Target: HPr family phosphocarrier protein from Succinivibrionaceae, possibly one domain of a longer protein: MLKFNYIITNKEGVHARPAGIIIKKASEFNSLVELFAKGQTVSLKGGIFALMGLGLRAGDELDLTFKGDDEQAAYDAVTALIKELL
Starting binder, a nanobody numbered sequentially along its chain: QVQLVESGGGLVQAGGSLTLSCVASGRLSSDYDMGWFRQAPGKEREFVAAINGPEGITNYADSVKGRFTISRDDAKNTVYLQMNSLKPEETAVYYCAAADILKIGGRLRFILYWGQGTQVTVSS

Every structure and binding outcome described here is a computer prediction; none has been measured in a laboratory.

### Trial 1: D33E/P54L

Imagine a version of the starting binder that differs only by D33E in CDR1 and P54L in CDR2. Asp33 hydrogen-bonds to the backbone of the target's Ile48 and packs against the target's Ile48 and Phe49, while Pro54 has no lasting contact with the target. How does the affinity compare?

Predicted affinity is higher, so both mutations enter the working design. Glu33 keeps the packing and now hydrogen-bonds to the backbone of both Ile48 and Phe49. Leu54 only grazes the target's Lys24. Some contacts disappear elsewhere, including a salt bridge from the binder's Glu44 to the target's Arg57. A likely reason for the gain is the extra reach of Glu, which has the same charge as Asp but a longer side chain, though this trial alone cannot separate the two mutations.

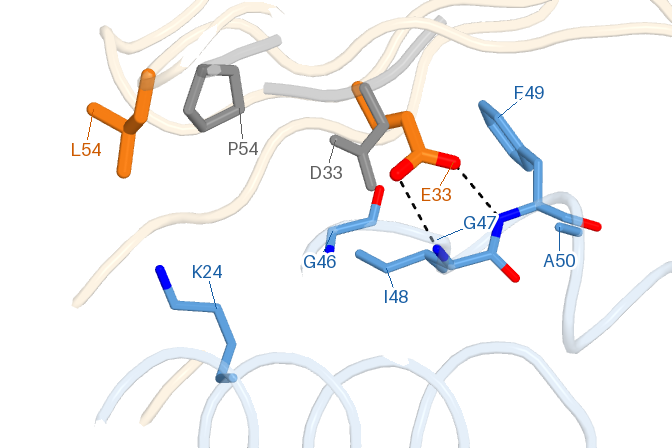
D33E and P54L beside the target's Lys24, Gly46, Gly47, Ile48, Phe49 and Ala50, with the old side chains in gray, the new ones in orange and the target's residues in blue. Dashes in these pictures mark polar contacts in a single prediction; the description keeps to bonds found in a majority of the models.

### Trial 2: G35N/L54I/L112R

Three mutations now go into the working design together. Gly35, in CDR1, lightly touches the target's Phe49; Leu54 grazes Lys24; and Leu112, in CDR3, packs against Phe49. Does the G35N/L54I/L112R variant retain, exceed or fall short of the working design's binding?

It is predicted to fall far short, and the working design stays as it was. The model finds no binding pose it can trust, so there are no new contacts to read. One plausible contributor is L112R, which puts a positive charge where a greasy side chain met an aromatic ring. G35N could matter just as much, and the trial does not tell them apart.

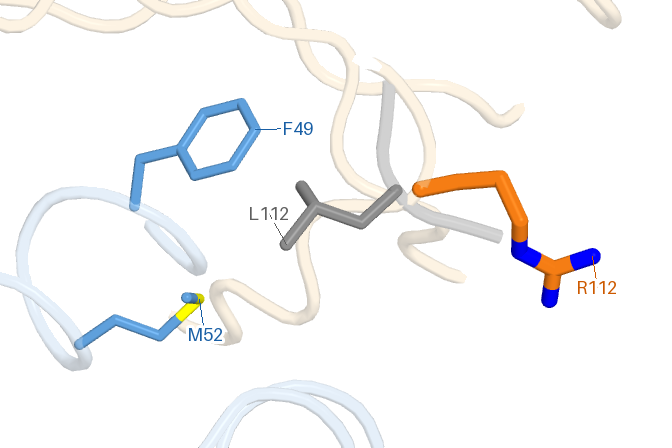
L112R laid onto the earlier design's pose, near the target's Phe49 and Met52.

### Trial 3: A97I

Ala97 sits in CDR3 and packs against the target's Phe49. How does the single mutation A97I alter the interaction between binder and target?

The prediction leaves the interaction essentially unaltered, and Ala97 stays. Ile97 packs against the same Phe49 and gains no new partner. Ile is larger and more hydrophobic than Ala, but the extra bulk appears to add nothing useful here.

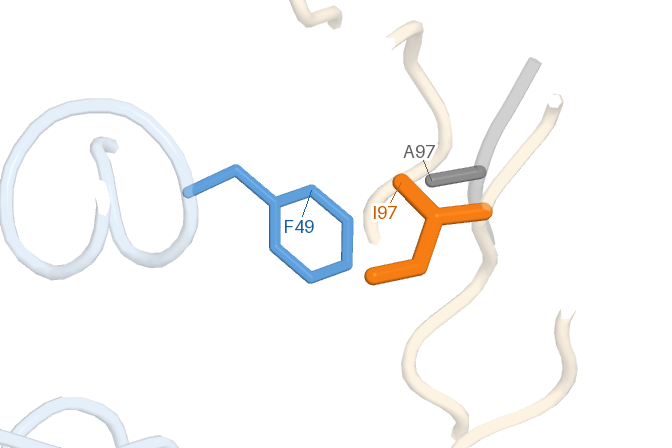
A97I next to the target's Phe49.

### Trial 4: G35T

Gly35 has no side chain, and its contact with the target's Phe49 is slight. If G35T is the only change to the working design, how does affinity compare?

It is predicted to be far lower, so Gly35 remains. Thr35 does pack against Phe49, as does the binder's Trp114, but the binder's Glu33, Phe47 and Ala50 all lose their packing on that same ring. The likely reading is that even a modest side chain at position 35 takes up room the neighbors need. One contact gained can cost several others.

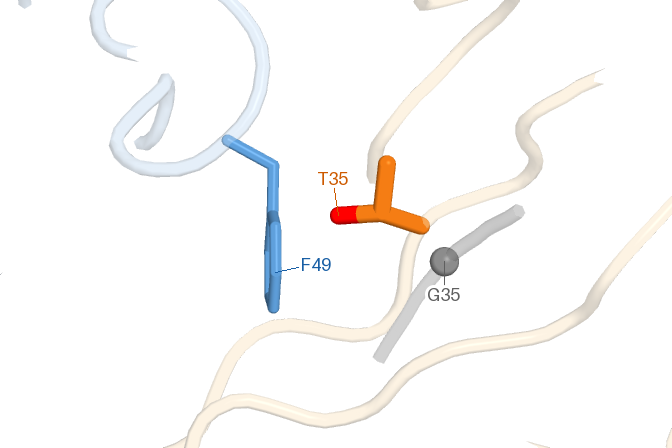
G35T next to the target's Phe49.

### Trial 5: G35D

The same glycine, still only brushing the target's Phe49, is now replaced by a negatively charged residue. Does the G35D variant match, surpass or fall short of the working design?

The model expects it to fall far short, and the mutation is dropped. No dependable pose emerges, so its contacts cannot be described. Asp brings both bulk and charge to a spot beside an aromatic ring. Since uncharged Thr35 is also predicted to be much weaker, added size is probably at least part of the problem.

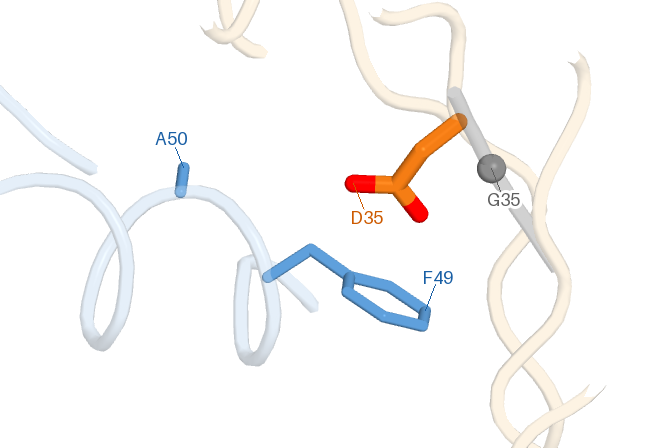
G35D near the target's Phe49 and Ala50.

### Trial 6: I57Q/N59Y

Both mutations lie in CDR2. Ile57 packs against the target's Lys45, in a loop, and Asn59 packs against the target's Ala50, in a helix. What does I57Q/N59Y do to the interaction?

By prediction, very little: binding is about the same, and the working design keeps Ile57 and Asn59. Gln57 has no lasting contact with the target, while Tyr59 leaves Ala50 and packs against Gly46 and Gly47 in the loop. Perhaps the broad aromatic ring of Tyr makes up for what is lost at position 57, but with both changes made at once, that is only a guess.

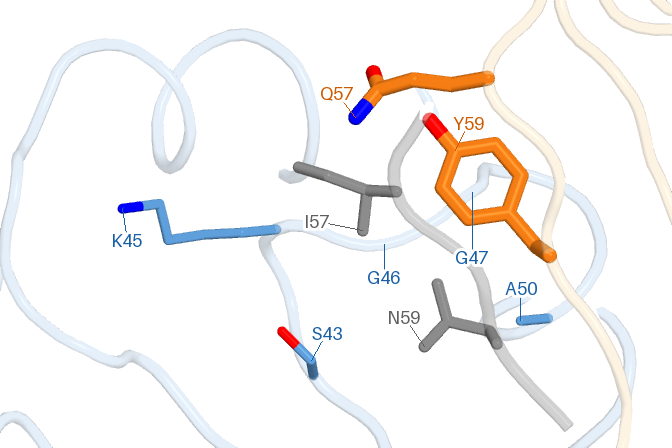
I57Q and N59Y near the target's Ser43, Lys45, Gly46, Gly47 and Ala50.

### Trial 7: E33R/I57V/L112I

Glu33 holds the backbone of the target's Ile48 and Phe49 by hydrogen bonds and packs on both residues. Ile57 packs against Lys45, and Leu112 against Phe49. If E33R, I57V and L112I are made together, is affinity higher, lower or comparable?

Much lower, according to the prediction, and none of the three is kept. The model gives no reliable pose. I57V and L112I each exchange one hydrophobic side chain for another of similar kind, whereas E33R swaps a negative charge for a positive one on a longer side chain. That makes E33R the likeliest source of the trouble, although the trial does not isolate it.

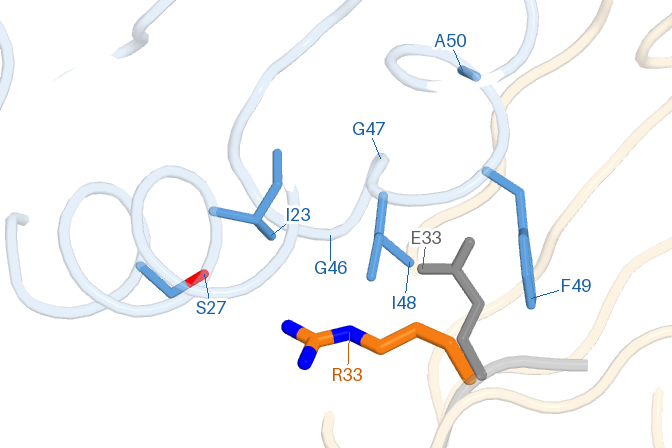
E33R near the target's Ile23, Ser27, Gly46, Gly47, Ile48, Phe49 and Ala50.

### Trial 8: E33R/A98G/F110Y

E33R appears again, now with two CDR3 mutations. Glu33 makes the hydrogen bonds and packing just described, Ala98 barely meets the target's Phe49, and Phe110 packs against Arg17, Gly20 and Ile21 on another target helix. Does this variant hold, exceed or fall short of the working design's binding?

It is predicted to fall well short, so the working design is unchanged. Once more there is no pose worth interpreting. The charge reversal at position 33 is again a reasonable suspect, but F110Y also places a polar hydroxyl on a ring that packs against the target, and its share cannot be judged here.

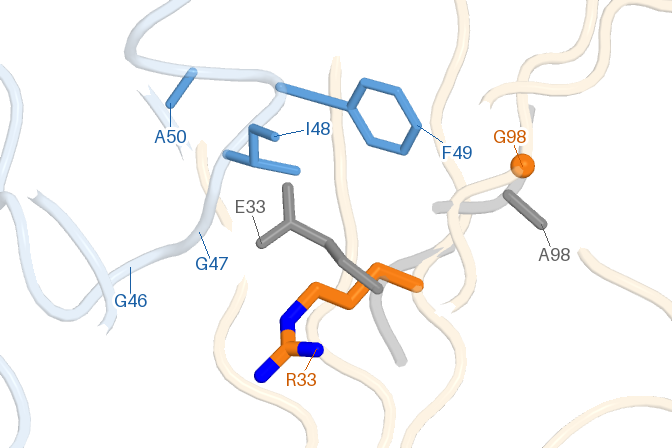
E33R and A98G near the target's Gly46, Gly47, Ile48, Phe49 and Ala50.

### Trial 9: E33D

This single mutation restores the starting residue at position 33 while Leu54 stays in place. Glu33 hydrogen-bonds to the backbone of the target's Ile48 and Phe49 and packs on both. How does E33D alter the interaction?

The interaction is predicted to be diminished, and Glu33 stays. Asp33 keeps its packing and the hydrogen bond to Ile48 but loses the one to Phe49. The salt bridge between the binder's Asp31 and the target's Lys24 also goes, while a few CDR2 and framework contacts return. The shorter side chain probably cannot serve both backbone positions. This also suggests that D33E supplied at least part of the gain in the first trial.

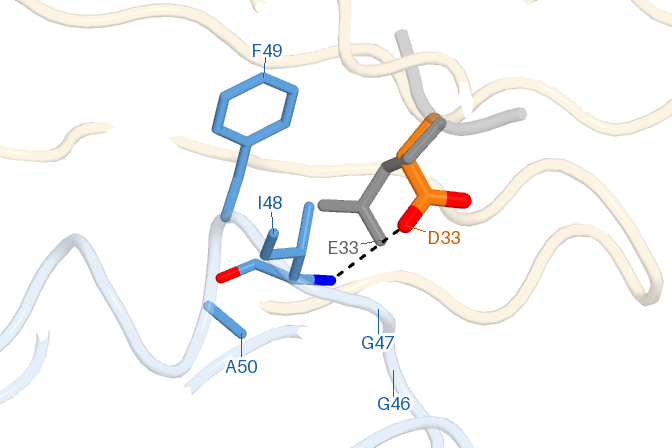
E33D near the target's Gly46, Gly47, Ile48, Phe49 and Ala50.

### Trial 10: I101V/R107N/L112I

All three mutations are in CDR3. Ile101 packs against the target's Ile48, Arg107 has no steady contact, and Leu112 packs against Phe49. With these changes alone, how would affinity compare with the working design?

Predicted affinity is comparable, and the three mutations are not carried forward. Val101 loses its lasting contact, Asn107 makes none, and Ile112 packs against both Phe49 and Met52. Small gains appear elsewhere, such as Ala99 packing on Ile48. The losses and gains may simply balance. Position 112, at least, seems to accept Ile in place of Leu in this setting.

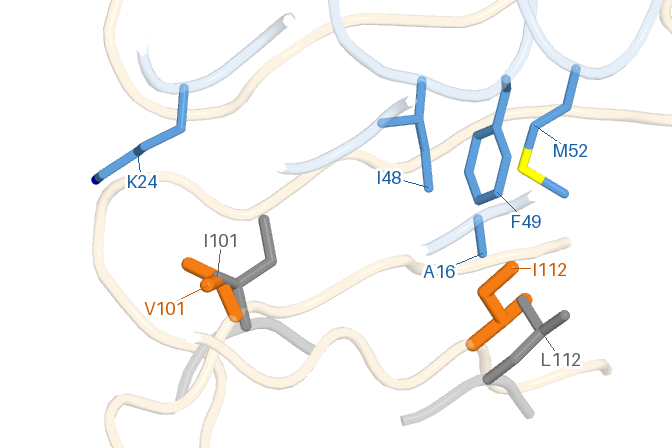
I101V and L112I near the target's Ala16, Lys24, Ile48, Phe49 and Met52.

### Trial 11: G35L/R107I/F110Y

Gly35 brushes the target's Phe49, Arg107 lacks a steady partner, and Phe110 packs against Arg17, Gly20 and Ile21. Determine whether G35L/R107I/F110Y keeps, beats or falls below the working design's binding.

It falls far below in the prediction, and all three mutations are discarded. The model reaches no trustworthy pose. Leu35 would add a bulky side chain where much smaller Thr is already predicted to be harmful, so G35L is the natural suspect. F110Y may contribute, but it has not been tried alone.

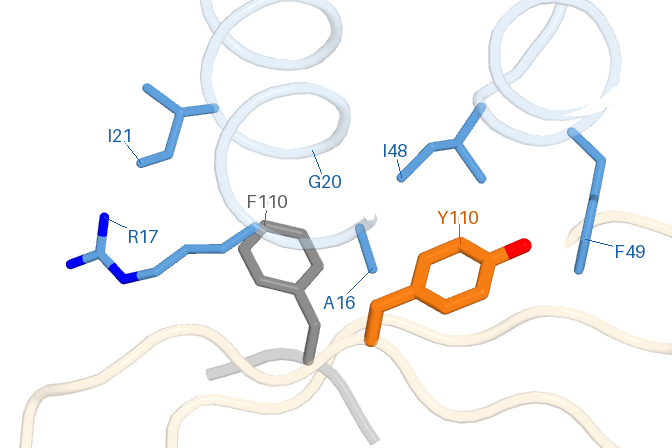
F110Y near the target's Ala16, Arg17, Gly20, Ile21, Ile48 and Phe49.

### Trial 12: E33F/N52H/A99W

Glu33 hydrogen-bonds to the backbone of the target's Ile48 and Phe49 and packs on them. Asn52, in CDR2, just touches Gly46, and Ala99, in CDR3, packs against Phe49. What happens to the interaction when E33F, N52H and A99W are combined?

It is predicted to be greatly diminished, and the working design stands. No pose can be relied on. Phe33 has no polar group in its side chain to replace the hydrogen bonds of Glu33, which is one likely cost. Trp99 is also far larger than Ala99, and the trial leaves the two effects tangled.

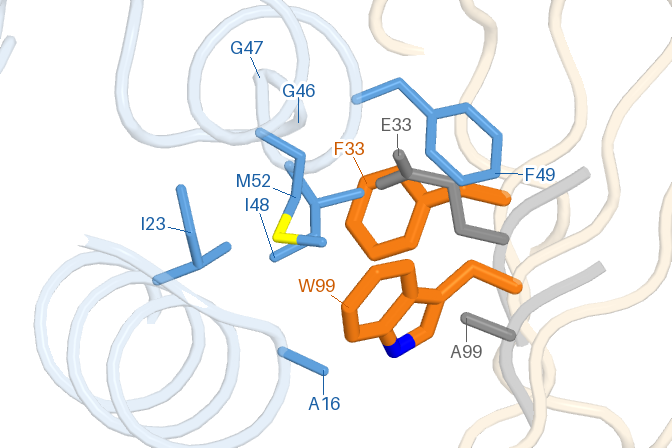
E33F and A99W near the target's Ala16, Ile23, Gly46, Gly47, Ile48, Phe49 and Met52.

### Trial 13: G35R/F110A

Here Gly35, with its faint contact to the target's Phe49, becomes a long, positively charged residue, and Phe110, which packs against Arg17, Gly20 and Ile21, is cut back to Ala. Is the affinity of G35R/F110A higher, lower or much the same?

The model predicts much lower affinity, and both original residues stay. There is no credible pose to examine. Arg35 adds bulk at a position that has tolerated none so far, and Ala110 gives up most of a hydrophobic, aromatic surface. Either could be damaging; the pair does not show which matters more.

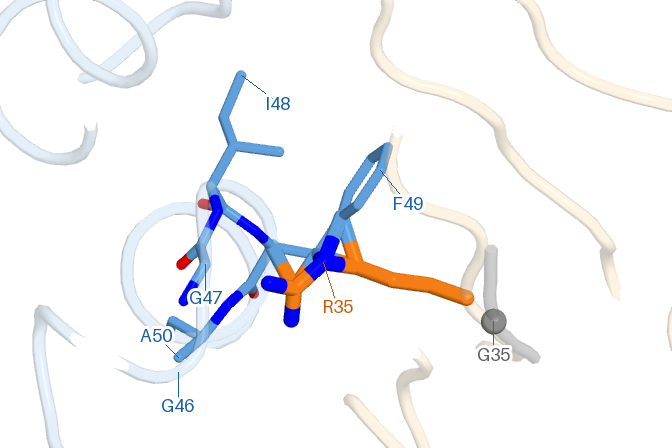
G35R near the target's Gly46, Gly47, Ile48, Phe49 and Ala50.

### Trial 14: A99V

Ala99, in CDR3, packs against the target's Phe49. Does the single mutation A99V leave binding level with the working design, above it or below it?

The variant is predicted to exceed the working design, and Val99 is carried forward. Val99 packs against both Ile48 and Phe49, although the binder's Ile101 gives up its own packing on Ile48. The modestly larger hydrophobic side chain likely covers more of this greasy patch.

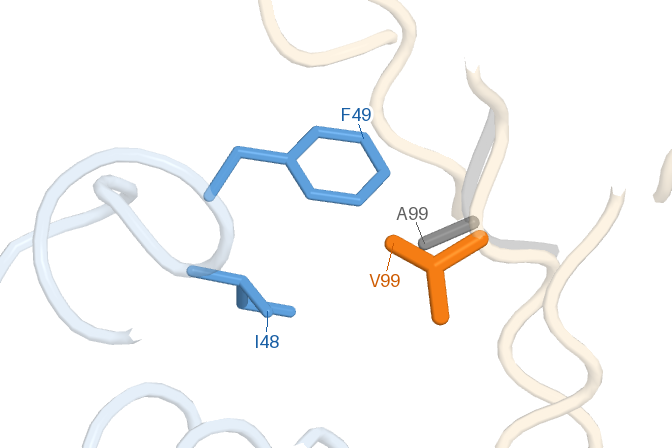
A99V next to the target's Ile48 and Phe49.

### Trial 15: V99L

Val99 now packs against the target's Ile48 and Phe49. How does lengthening it by V99L alter the interaction?

The predicted interaction is about the same, so Val99 stays for now. Leu99 packs against the same two residues, while the binder's Asn59 loses a hydrogen bond to the backbone of Gly46. Val and Leu are both hydrophobic and close in size, which probably explains why the model hardly distinguishes them.

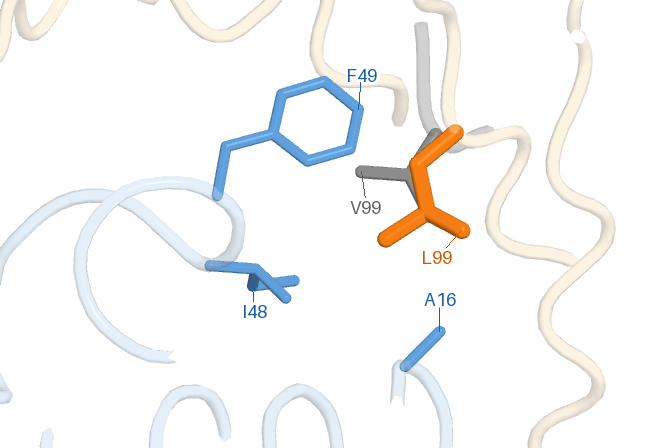
V99L near the target's Ala16, Ile48 and Phe49.

### Trial 16: I57L/V99L/L108Y

V99L returns with two companions. Ile57 lightly touches the target's Lys45 and Gly46, Val99 packs against Ile48 and Phe49, and Leu108, in CDR3, packs against Lys24. How would the affinity of this triple variant compare?

Predicted affinity is higher, and all three mutations join the working design. Leu57 packs more firmly on Gly46, Leu99 keeps both of its partners, and Tyr108 still packs against Lys24. Because V99L alone changes little, the gain probably depends on I57L, L108Y or the combination. Tyr offers an aromatic face to the positively charged Lys24, a favorable pairing in general, but its share is not isolated.

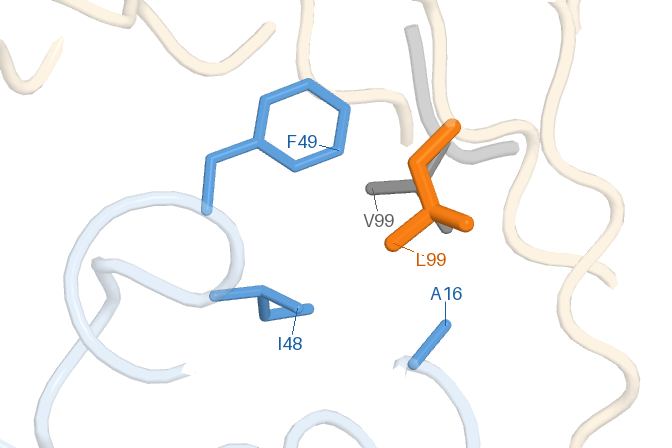
V99L near the target's Ala16, Ile48 and Phe49.

### Trial 17: L99V/F110D

Leu99 packs against the target's Ile48 and Phe49, and Phe110 against Arg17, Gly20 and Ile21. Does L99V/F110D equal, exceed or fall short of the working design?

It is predicted to fall far short, and neither mutation is kept. Val99 retains only Phe49, and Asp110 has no steady contact at all. The binder's Ile104 moves in to meet Arg17 and Gly20, but the salt bridge from Asp31 to Lys24 and the packing of Tyr108 are lost. Val and Leu at position 99 were nearly equivalent earlier, so F110D is the likelier cause: a small, charged side chain is a poor substitute for a large aromatic one.

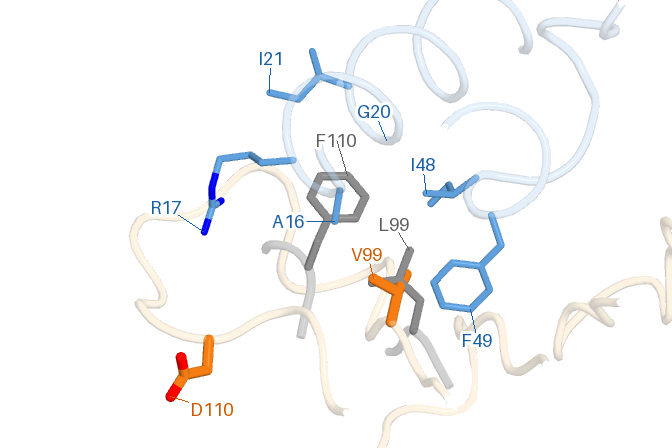
L99V and F110D near the target's Ala16, Arg17, Gly20, Ile21, Ile48 and Phe49.

### Trial 18: N59L/Y108W

Asn59 packs against the target's Ala50, and Tyr108 against Lys24. What does N59L/Y108W do to the interaction?

The prediction is a diminished interaction, and both mutations are left out. Leu59 shifts from Ala50 to Gly46 and Gly47, while Trp108 still packs against Lys24. These contacts do not explain the loss: Tyr59 made the same shift earlier, alongside I57Q, with no clear change in predicted binding. Which of the two mutations is responsible remains open.

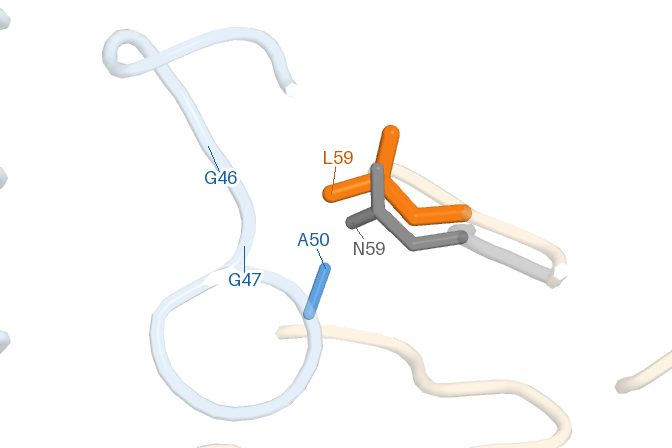
N59L near the target's Gly46, Gly47 and Ala50.

### Trial 19: A50K/N52Y

The binder's Ala50, in CDR2, packs against the target's Phe49, and Asn52 currently has no steady contact. With A50K and N52Y as the only differences, how does affinity compare?

It is predicted to be far lower, and the working design keeps Ala50 and Asn52. The model offers no pose firm enough to read. Lys50 would bring a long, charged side chain to a place where a small hydrophobic one meets an aromatic ring, a likely mismatch, though N52Y may also play a part.

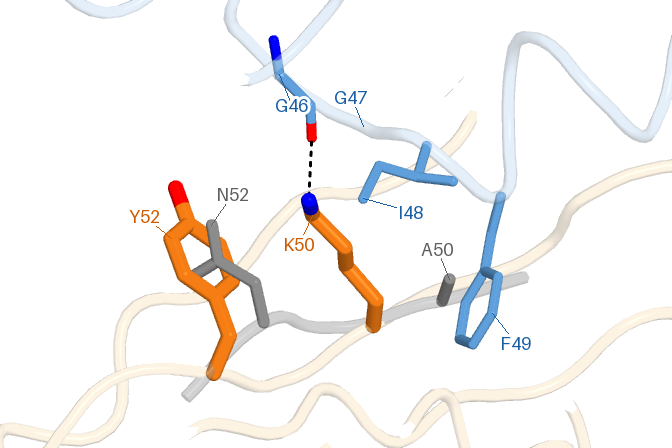
A50K and N52Y near the target's Gly46, Gly47, Ile48 and Phe49.

### What this target wants from a binder

The best design overall is the one reached with I57L/V99L/L108Y. It differs from the start by D33E, P54L, I57L, A99L and L108Y, and is predicted to bind far more strongly than the starting binder.

Final binder: QVQLVESGGGLVQAGGSLTLSCVASGRLSSDYEMGWFRQAPGKEREFVAAINGLEGLTNYADSVKGRFTISRDDAKNTVYLQMNSLKPEETAVYYCAALDILKIGGRYRFILYWGQGTQVTVSS

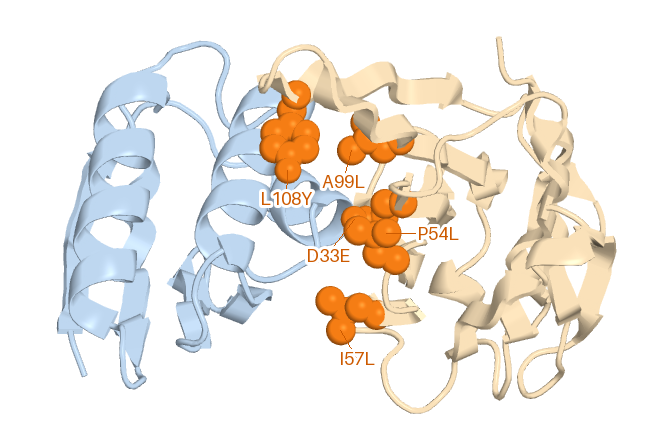
The whole final complex, with the target in pale blue, the binder in pale orange and the side chains that differ from the start as orange spheres.

The predictions favor a binder that surrounds the target's Phe49 with small or medium hydrophobic side chains. Position 99 gains from Val over Ala, with Leu about equal to Val. Position 97 gains nothing from Ile over Ala, and position 112 suits Leu, with Ile apparently tolerated. Position 50 is best left as Ala, since Lys appears only in a much weaker pair.

Position 33 calls for Glu, which is long enough to hydrogen-bond to the backbone of both Ile48 and Phe49. Asp is weaker there, and Arg and Phe appear only in combinations that fare far worse. Position 35 should stay Gly: Thr and Asp are each very costly alone, and every combination that fills this position does badly.

Against the helix bearing Arg17, Gly20 and Ile21, position 110 favors Phe. Asp is probably very harmful, while Tyr and Ala remain unresolved because they were never tested alone. Near Lys24, Tyr at position 108 belongs to the best design, and Asp31 offers a salt bridge, though no mutation tests it directly. Leu57 over Gly46 is also part of that design, its separate value unknown.

Above all, the predictions warn against putting bulk at position 35 or charge where hydrophobic side chains meet Phe49, and against judging a mutation by its own new contact while ignoring what its neighbors lose.